The target is a bacterial DNA alkylation repair protein.

Target sequence: MAKARNVTKQSLEEEVRSALRWLKSHSTKSTLEGMARYAIPSDKAFGVAYKDMKMLGRLLGRDHELAATLWDTGVYEARMVASFVADPSQVTPAQMDRWCKDFDN

Starting minibinder: SEEEEEEELLEEIEEEYKISAVLGLPYSEEEDESILPFMTEDEDGNLDPEKRVKRLPAKTEADRERHFRVAAELMKRAQDKMFAEEQ

In silico complex, binder last:
Amino acid sequence: MAKARNVTKQSLEEEVRSALRWLKSHSTKSTLEGMARYAIPSDKAFGVAYKDMKMLGRLLGRDHELAATLWDTGVYEARMVASFVADPSQVTPAQMDRWCKDFDN
Amino acid sequence: SEEEEEEELLEEIEEEYKISAVLGLPYSEEEDESILPFMTEDEDGNLDPEKRVKRLPAKTEADRERHFRVAAELMKRAQDKMFAEEQ
Repeated sequence: MAKARNVTKQSLEEEVRSALRWLKSHSTKSTLEGMARYAIPSDKAFGVAYKDMKMLGRLLGRDHELAATLWDTGVYEARMVASFVADPSQVTPAQMDRWCKDFDN
Repeated sequence: SEEEEEEELLEEIEEEYKISAVLGLPYSEEEDESILPFMTEDEDGNLDPEKRVKRLPAKTEADRERHFRVAAELMKRAQDKMFAEEQ
């Protein structure tokens, strides 16, 4: 079975790693403690303020494949950024349902 | 009218709440504020639970389709606003 070209897949993975490094560098203790206090449902969160997550979304721009790859990391802030950069015209009902279920976990 | 009140609520959501609200497609038999897990920030960047986005009820397939279209439109509007805020 043939796979998609590795260059495109590898480029997405590199962008995701860069985004995660960016998010982790913007972590604060106060944000992380606030998330735990309000029962935000992810054990995998860096504690990044919403303002900074929006800033990353503006830096990345709308990119649906990047959004899907960010979501698959399972990191709370990456999923938030995924929602900022997903292409609304390419979101399907199946993807929306899956993302909603993932967030509850 | 109830329709006018709903339109004003959606406009307020559009102006004050996060794109992630569109991911909180409503399914809940409870009416508490934790139905949508996303909150906006205060001036210091901390989450503010008093600005939680309220869920939209979805009891039928037609409701789910409508909510999907509304969610996609809200996502687009919130994204457009976010991208414009740097001006």

Every structure and every effect on binding described here is a computed prediction, not a measurement.

## Mutant 1

Problem: What does Gln79→Glu, in the binder's second helix, do to the starting design?

Solution: The swap is predicted to be damaging. Gln79 hydrogen-bonds to the target's Arg62 and to the backbone of Ser83, Phe84 and Ala86, whereas the mutant cannot be placed reliably. Glutamate has a similar shape but lacks the amide NH₂, so it probably cannot satisfy backbone carbonyls.

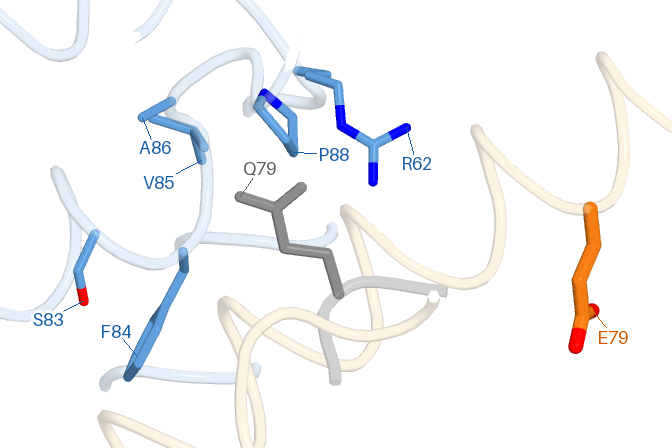
Gln79→Glu overlaid on the earlier pose near target Arg62, Phe84 and Pro88, with the old side chain gray, the new one orange and target residues blue. The close-ups each come from a single predicted structure, whose polar contacts are dashed; some don't hold up in repeat predictions, and the text doesn't count them.

## Mutant 2

Problem: How does the binder respond to Ile19→Trp in a loop?

Solution: Predicted binding hardly changes, so the swap is tolerated. Ile19 has no lasting contact with the target. Tryptophan reaches the target's Tyr50 and Phe84, hydrogen-bonding to the former, and the binder repositions. Added contacts need not bring a gain, and Ile19 stays.

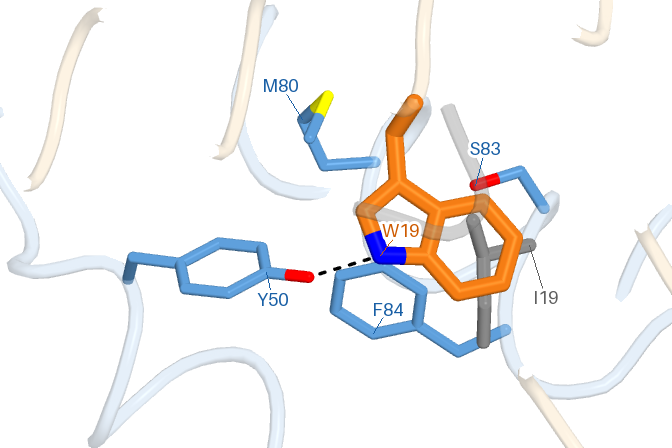
Ile19→Trp with target Tyr50, Met80, Ser83 and Phe84.

## Mutant 3

Problem: What happens with Gln79→Tyr in the binder's second helix?

Solution: This is predicted to be damaging. Glutamine's hydrogen-bond network gives way to a complex with no dependable arrangement. Taken with the glutamate mutant, this suggests that the site needs a slim, neutral amide able to both donate and accept hydrogen bonds.

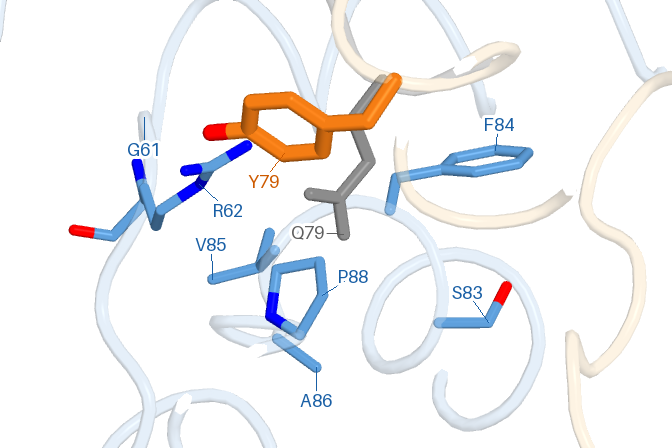
Gln79→Tyr with target Arg62, Ser83, Phe84, Ala86 and Pro88.

## Mutant 4

Problem: One turn earlier in that helix, what follows from Met75→Asp?

Solution: The prediction is a damaging one. Met75 rests against the target's Pro88, and with aspartate the binder's placement becomes uncertain. A short, charged side chain is probably a poor partner for the nonpolar proline ring.

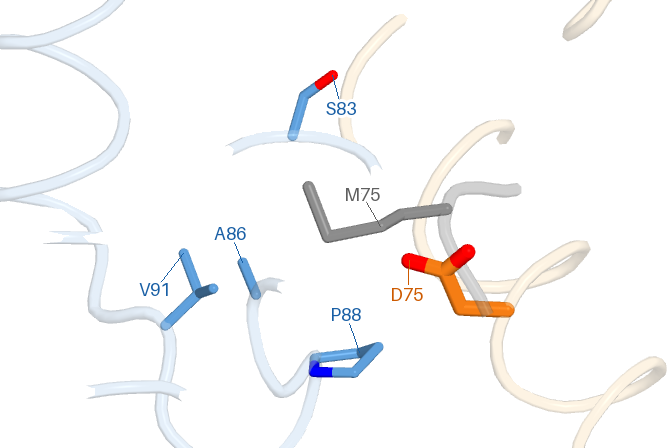
Met75→Asp overlaid on the earlier pose, with target Ala86, Pro88 and Val91.

## Mutant 5

Problem: What is the effect of Lys54→Ile in the binder's fourth strand?

Solution: It is predicted to be highly advantageous, and this becomes the best design so far. Neither side chain holds a contact with the target, but the binder settles differently. Its Ser20 meets target Tyr50, its Pro26 meets Cys100, and its Leu25 forms a backbone hydrogen bond with Met96, while its Arg64 loses a salt bridge to Asp97. Isoleucine favors strands and may act indirectly by steadying the binder's sheet.

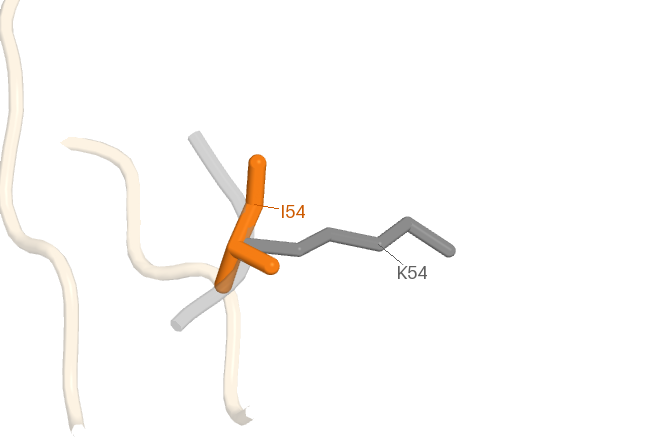
Lys54→Ile with the old binder overlaid on the new pose and no target residue near enough to draw.

## Mutant 6

Problem: With Ile54 in place, how does the binder's loop take Glu41→Arg?

Solution: The swap is predicted to be severely damaging. Arginine hydrogen-bonds to the target's Tyr50 and lies against it, just as glutamate does, but brings a positive charge close to the target's Lys54. Repulsion is the likely cost, and binder Ser20 also loses hold of Tyr50.

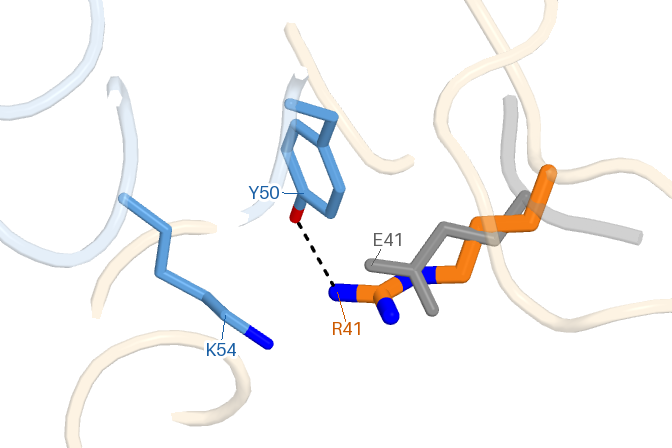
Glu41→Arg with target Tyr50 and Lys54.

## Mutant 7

Problem: What comes of Lys76→Tyr in the binder's second helix?

Solution: Here the predicted effect is very damaging. Tyrosine keeps lysine's contact with target Pro88 and adds Arg62. Elsewhere binder Glu41 gains a salt bridge to target Lys54, but binder Ser20, Met75 and Gln87 part from Tyr50, Met96 and Arg58, respectively. The local contacts do not explain the drop.

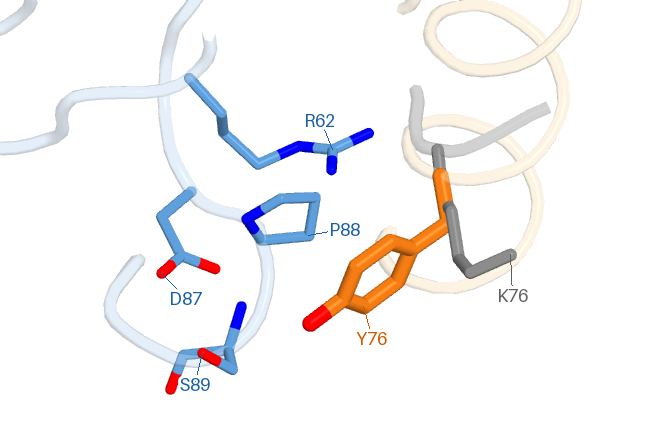
Lys76→Tyr with target Arg62, Asp87, Pro88 and Ser89.

## Mutant 8

Problem: How does Glu85→Leu, near the binder's C-terminus, fare?

Solution: It is strongly damaging to predicted binding. Glu85 forms salt bridges with the target's Lys54 and Arg58, whereas leucine engages neither. The distant backbone bond from binder Leu25 to target Met96 also goes, suggesting that these charge pairs help seat the whole binder.

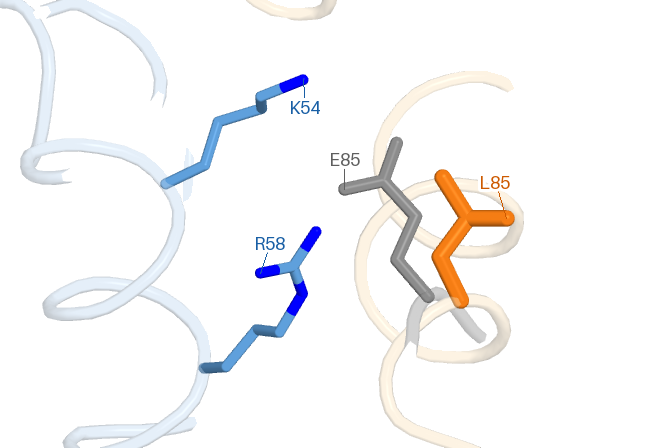
Glu85→Leu with target Lys54 and Arg58.

## Mutant 9

Problem: What does Phe83→Arg do in the same stretch of binder helix?

Solution: A large, damaging effect is predicted. The phenyl ring lies across the target's Arg58, Gly61 and Arg62. Arginine instead hydrogen-bonds to the backbone of Gly57 and Phe84, with its charge near Arg62. Lost ring contact and repulsion probably outweigh the new bonds.

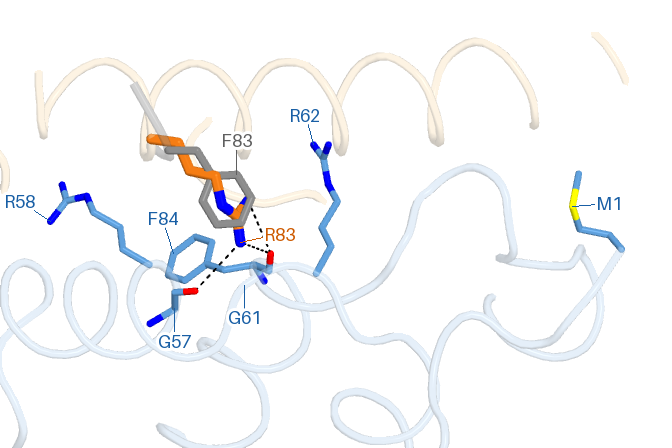
Phe83→Arg with target Gly57, Arg58, Gly61, Arg62 and Phe84.

## Mutant 10

Problem: What about Glu41→Ile in the binder's loop?

Solution: This swap is predicted to be damaging, though less so than arginine. Isoleucine still touches target Tyr50 but cannot hydrogen-bond to it. Since arginine keeps that bond and fares worse, charge seems to matter too: near the target's Lys54, negative does best, then neutral, then positive.

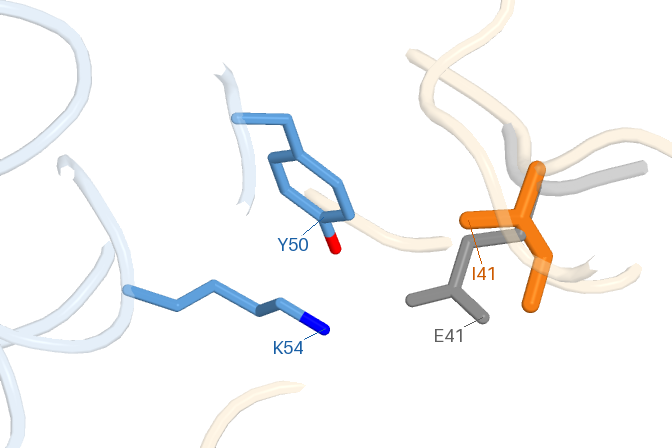
Glu41→Ile with target Tyr50 and Lys54.

## Mutant 11

Problem: What results from Lys51→Pro in the loop before the binder's fourth strand?

Solution: The mutant is predicted to be advantageous and takes over as the best design so far. Lysine's contact with target Asn105 disappears, and proline makes no consistent one in this model. However, binder Ser20 gains a hydrogen bond to Tyr50, and binder Leu23 a backbone bond to Cys100. Proline may stiffen the loop in a helpful shape.

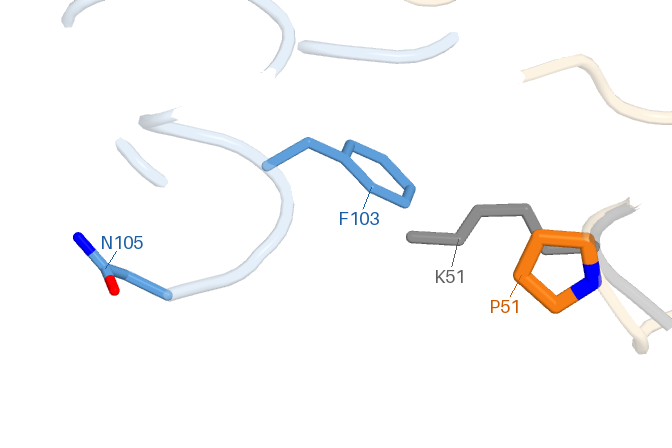
Lys51→Pro with target Phe103 and Asn105.

## Mutant 12

Problem: In the binder carrying Ile54 and Pro51, what does Pro26→Gly do to the second strand?

Solution: An advantageous effect is predicted, making this the best design so far. Proline presses against the target's Asp97 and Cys100, which glycine only grazes. Binder Leu25 gains a backbone bond to Asp97 while losing side-chain contact with Met96. Binder Leu23 gives up its bond to Cys100 and reaches Trp71, and binder Ile35 meets Cys100. Removing the rigid ring plausibly lets the backbone fit this surface better.

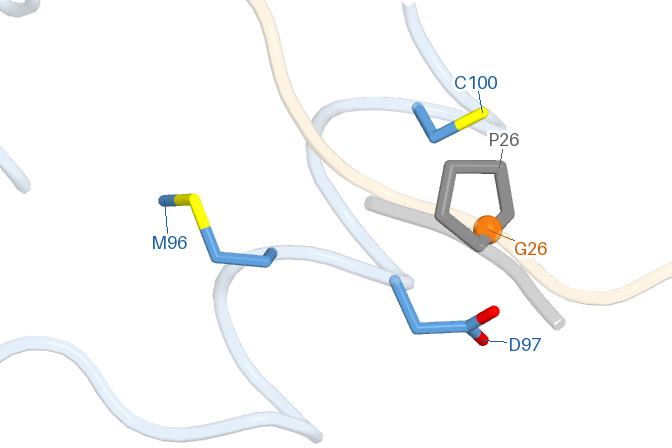
Pro26→Gly with target Met96, Asp97 and Cys100.

## Mutant 13

Problem: With Gly26 carried forward, how does Leu23→Pro affect the neighboring binder loop?

Solution: It is predicted to be tolerated, with no clear gain, so Leu23 stays. Both side chains nestle against the target's Trp71 and Phe103, which seem to accept either nonpolar shape. Nearby gains and losses appear to cancel: binder Tyr27 gains a backbone bond to Asp97, for instance, while binder Val22 loses one to Ser83.

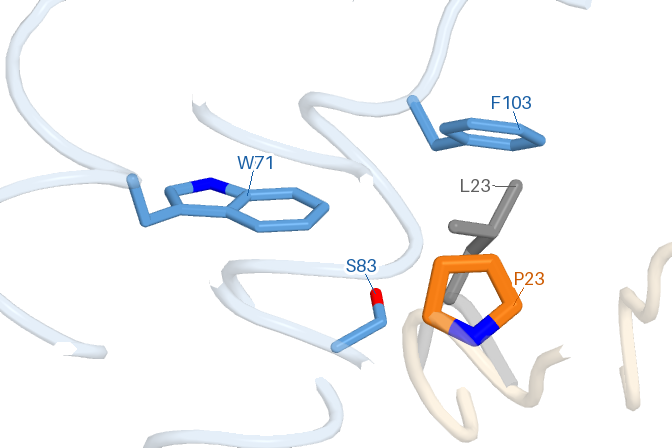
Leu23→Pro with target Trp71, Ser83 and Phe103.

## Mutant 14

Problem: What does Ala72→Leu do in the binder's second helix?

Solution: The prediction is essentially unchanged, making this a tolerated swap that is not kept. Alanine only brushes the target's Pro88 and Val91. Leucine makes fuller contact with Val91, but binder Met75 leaves Pro88, so the extra bulk may simply trade one contact for another.

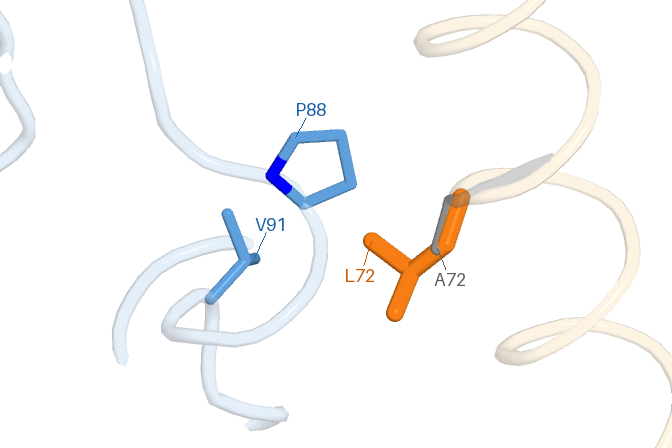
Ala72→Leu with target Pro88 and Val91.

## Mutant 15

Problem: How does Ser20→Thr fare in the binder's first strand?

Solution: Threonine is predicted to be tolerated, and serine stays. Both touch the target's Tyr50 and hydrogen-bond to it. The shared hydroxyl appears to do the work, with the added methyl making little difference.

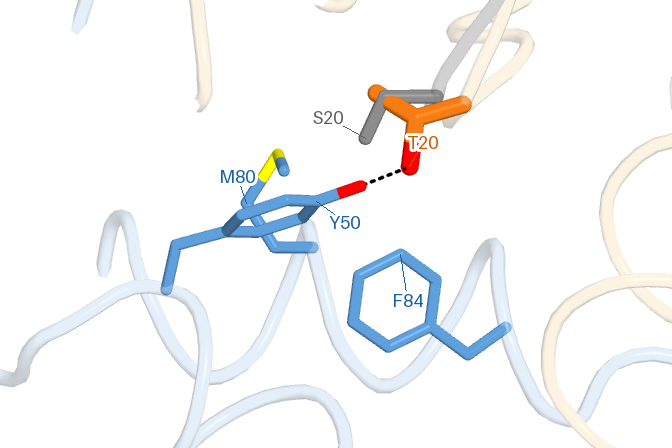
Ser20→Thr with target Tyr50, Met80 and Phe84.

## Mutant 16

Problem: What follows from Asp80→Tyr in the binder's second helix?

Solution: The predicted outcome is severely damaging. Asp80 forms a salt bridge with the target's Arg62. The mutant docks in another way altogether, with tyrosine against target Met96. Losing the charge, adding bulk, or both may dislodge the helix.

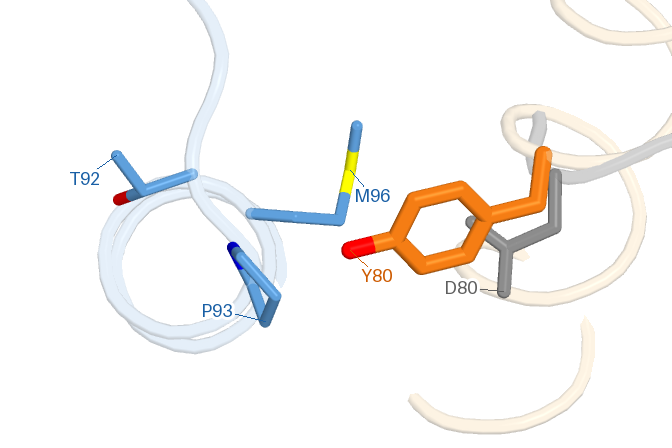
Asp80→Tyr with the old binder overlaid on the new pose, near target Thr92, Pro93 and Met96.

## Mutant 17

Problem: What does Lys76→Tyr do now that the binder also carries Pro51 and Gly26?

Solution: This time it is predicted to be tolerated, though Lys76 stays. Tyrosine again adds target Arg62 to the Pro88 contact, while binder Met39 and Val53 lose the target's Tyr76 and Phe103, respectively. The local contacts match the earlier mutant's, so the swap's cost seems to depend on the rest of the binder.

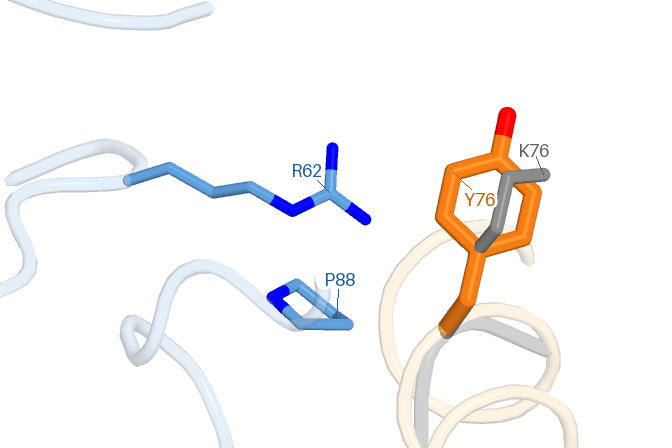
Lys76→Tyr with target Arg62 and Pro88.

## Mutant 18

Problem: How does the binder's second helix respond to Phe68→Met?

Solution: Little changes in predicted binding, so the swap is tolerated but not adopted. Methionine covers the same target residues as phenylalanine: Val91, Thr92, Pro93 and Met96. This largely nonpolar patch apparently does not require a ring.

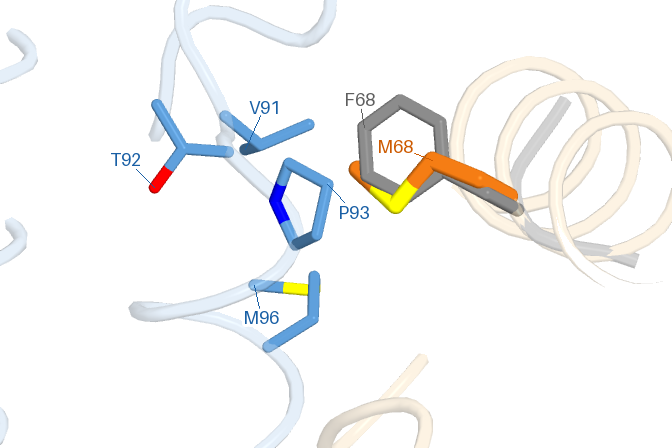
Phe68→Met with target Val91, Thr92, Pro93 and Met96.

## Mutant 19

Problem: What is the effect of Phe68→Tyr at the same binder position?

Solution: It too is predicted to be tolerated, and Phe68 stays. Tyrosine covers the same patch and adds a hydrogen bond to the backbone of target Val91. That bond may merely repay the cost of taking the hydroxyl out of water.

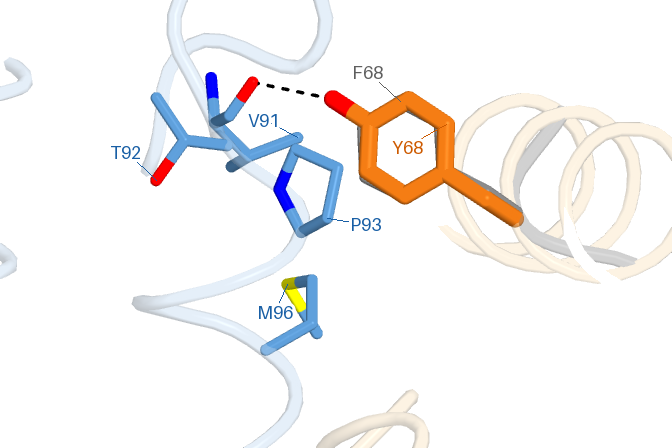
Phe68→Tyr with target Val91, Thr92, Pro93 and Met96.

## What this target wants

The best design overall combines Lys54→Ile, Lys51→Pro and Pro26→Gly. It has a confidently modelled interface and is predicted to bind far better than the start.

Final sequence: SEEEEEEELLEEIEEEYKISAVLGLGYSEEEDESILPFMTEDEDGNLDPEPRVIRLPAKTEADRERHFRVAAELMKRAQDKMFAEEQ

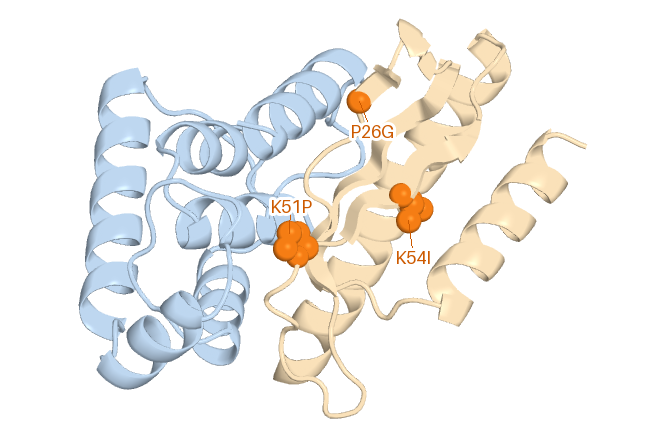
The final complex, with the target pale blue, the binder pale orange and side chains that differ from the start as orange spheres.

Along the binder's second helix, the predictions favor an amide at Gln79 for the target's backbone and Arg62, and nonpolar side chains at Met75 and Phe83. They favor acids at Asp80 and Glu85 facing the target's Arg62, Lys54 and Arg58, and at Glu41 beside its Tyr50 and Lys54.

Other binder positions allow some choice: phenylalanine, methionine or tyrosine at 68, serine or threonine at 20, and leucine or proline at 23. The predicted gains come from Ile54, Pro51 and Gly26, which seem to work by helping the binder's strands and loops fit around the target's Tyr50, Met96, Asp97 and Cys100.

The predictions argue against positive charge near the target's Lys54 or Arg62, against replacing the binder's Glu41, Asp80, Glu85 or Gln79, and against an acid facing the target's Pro88.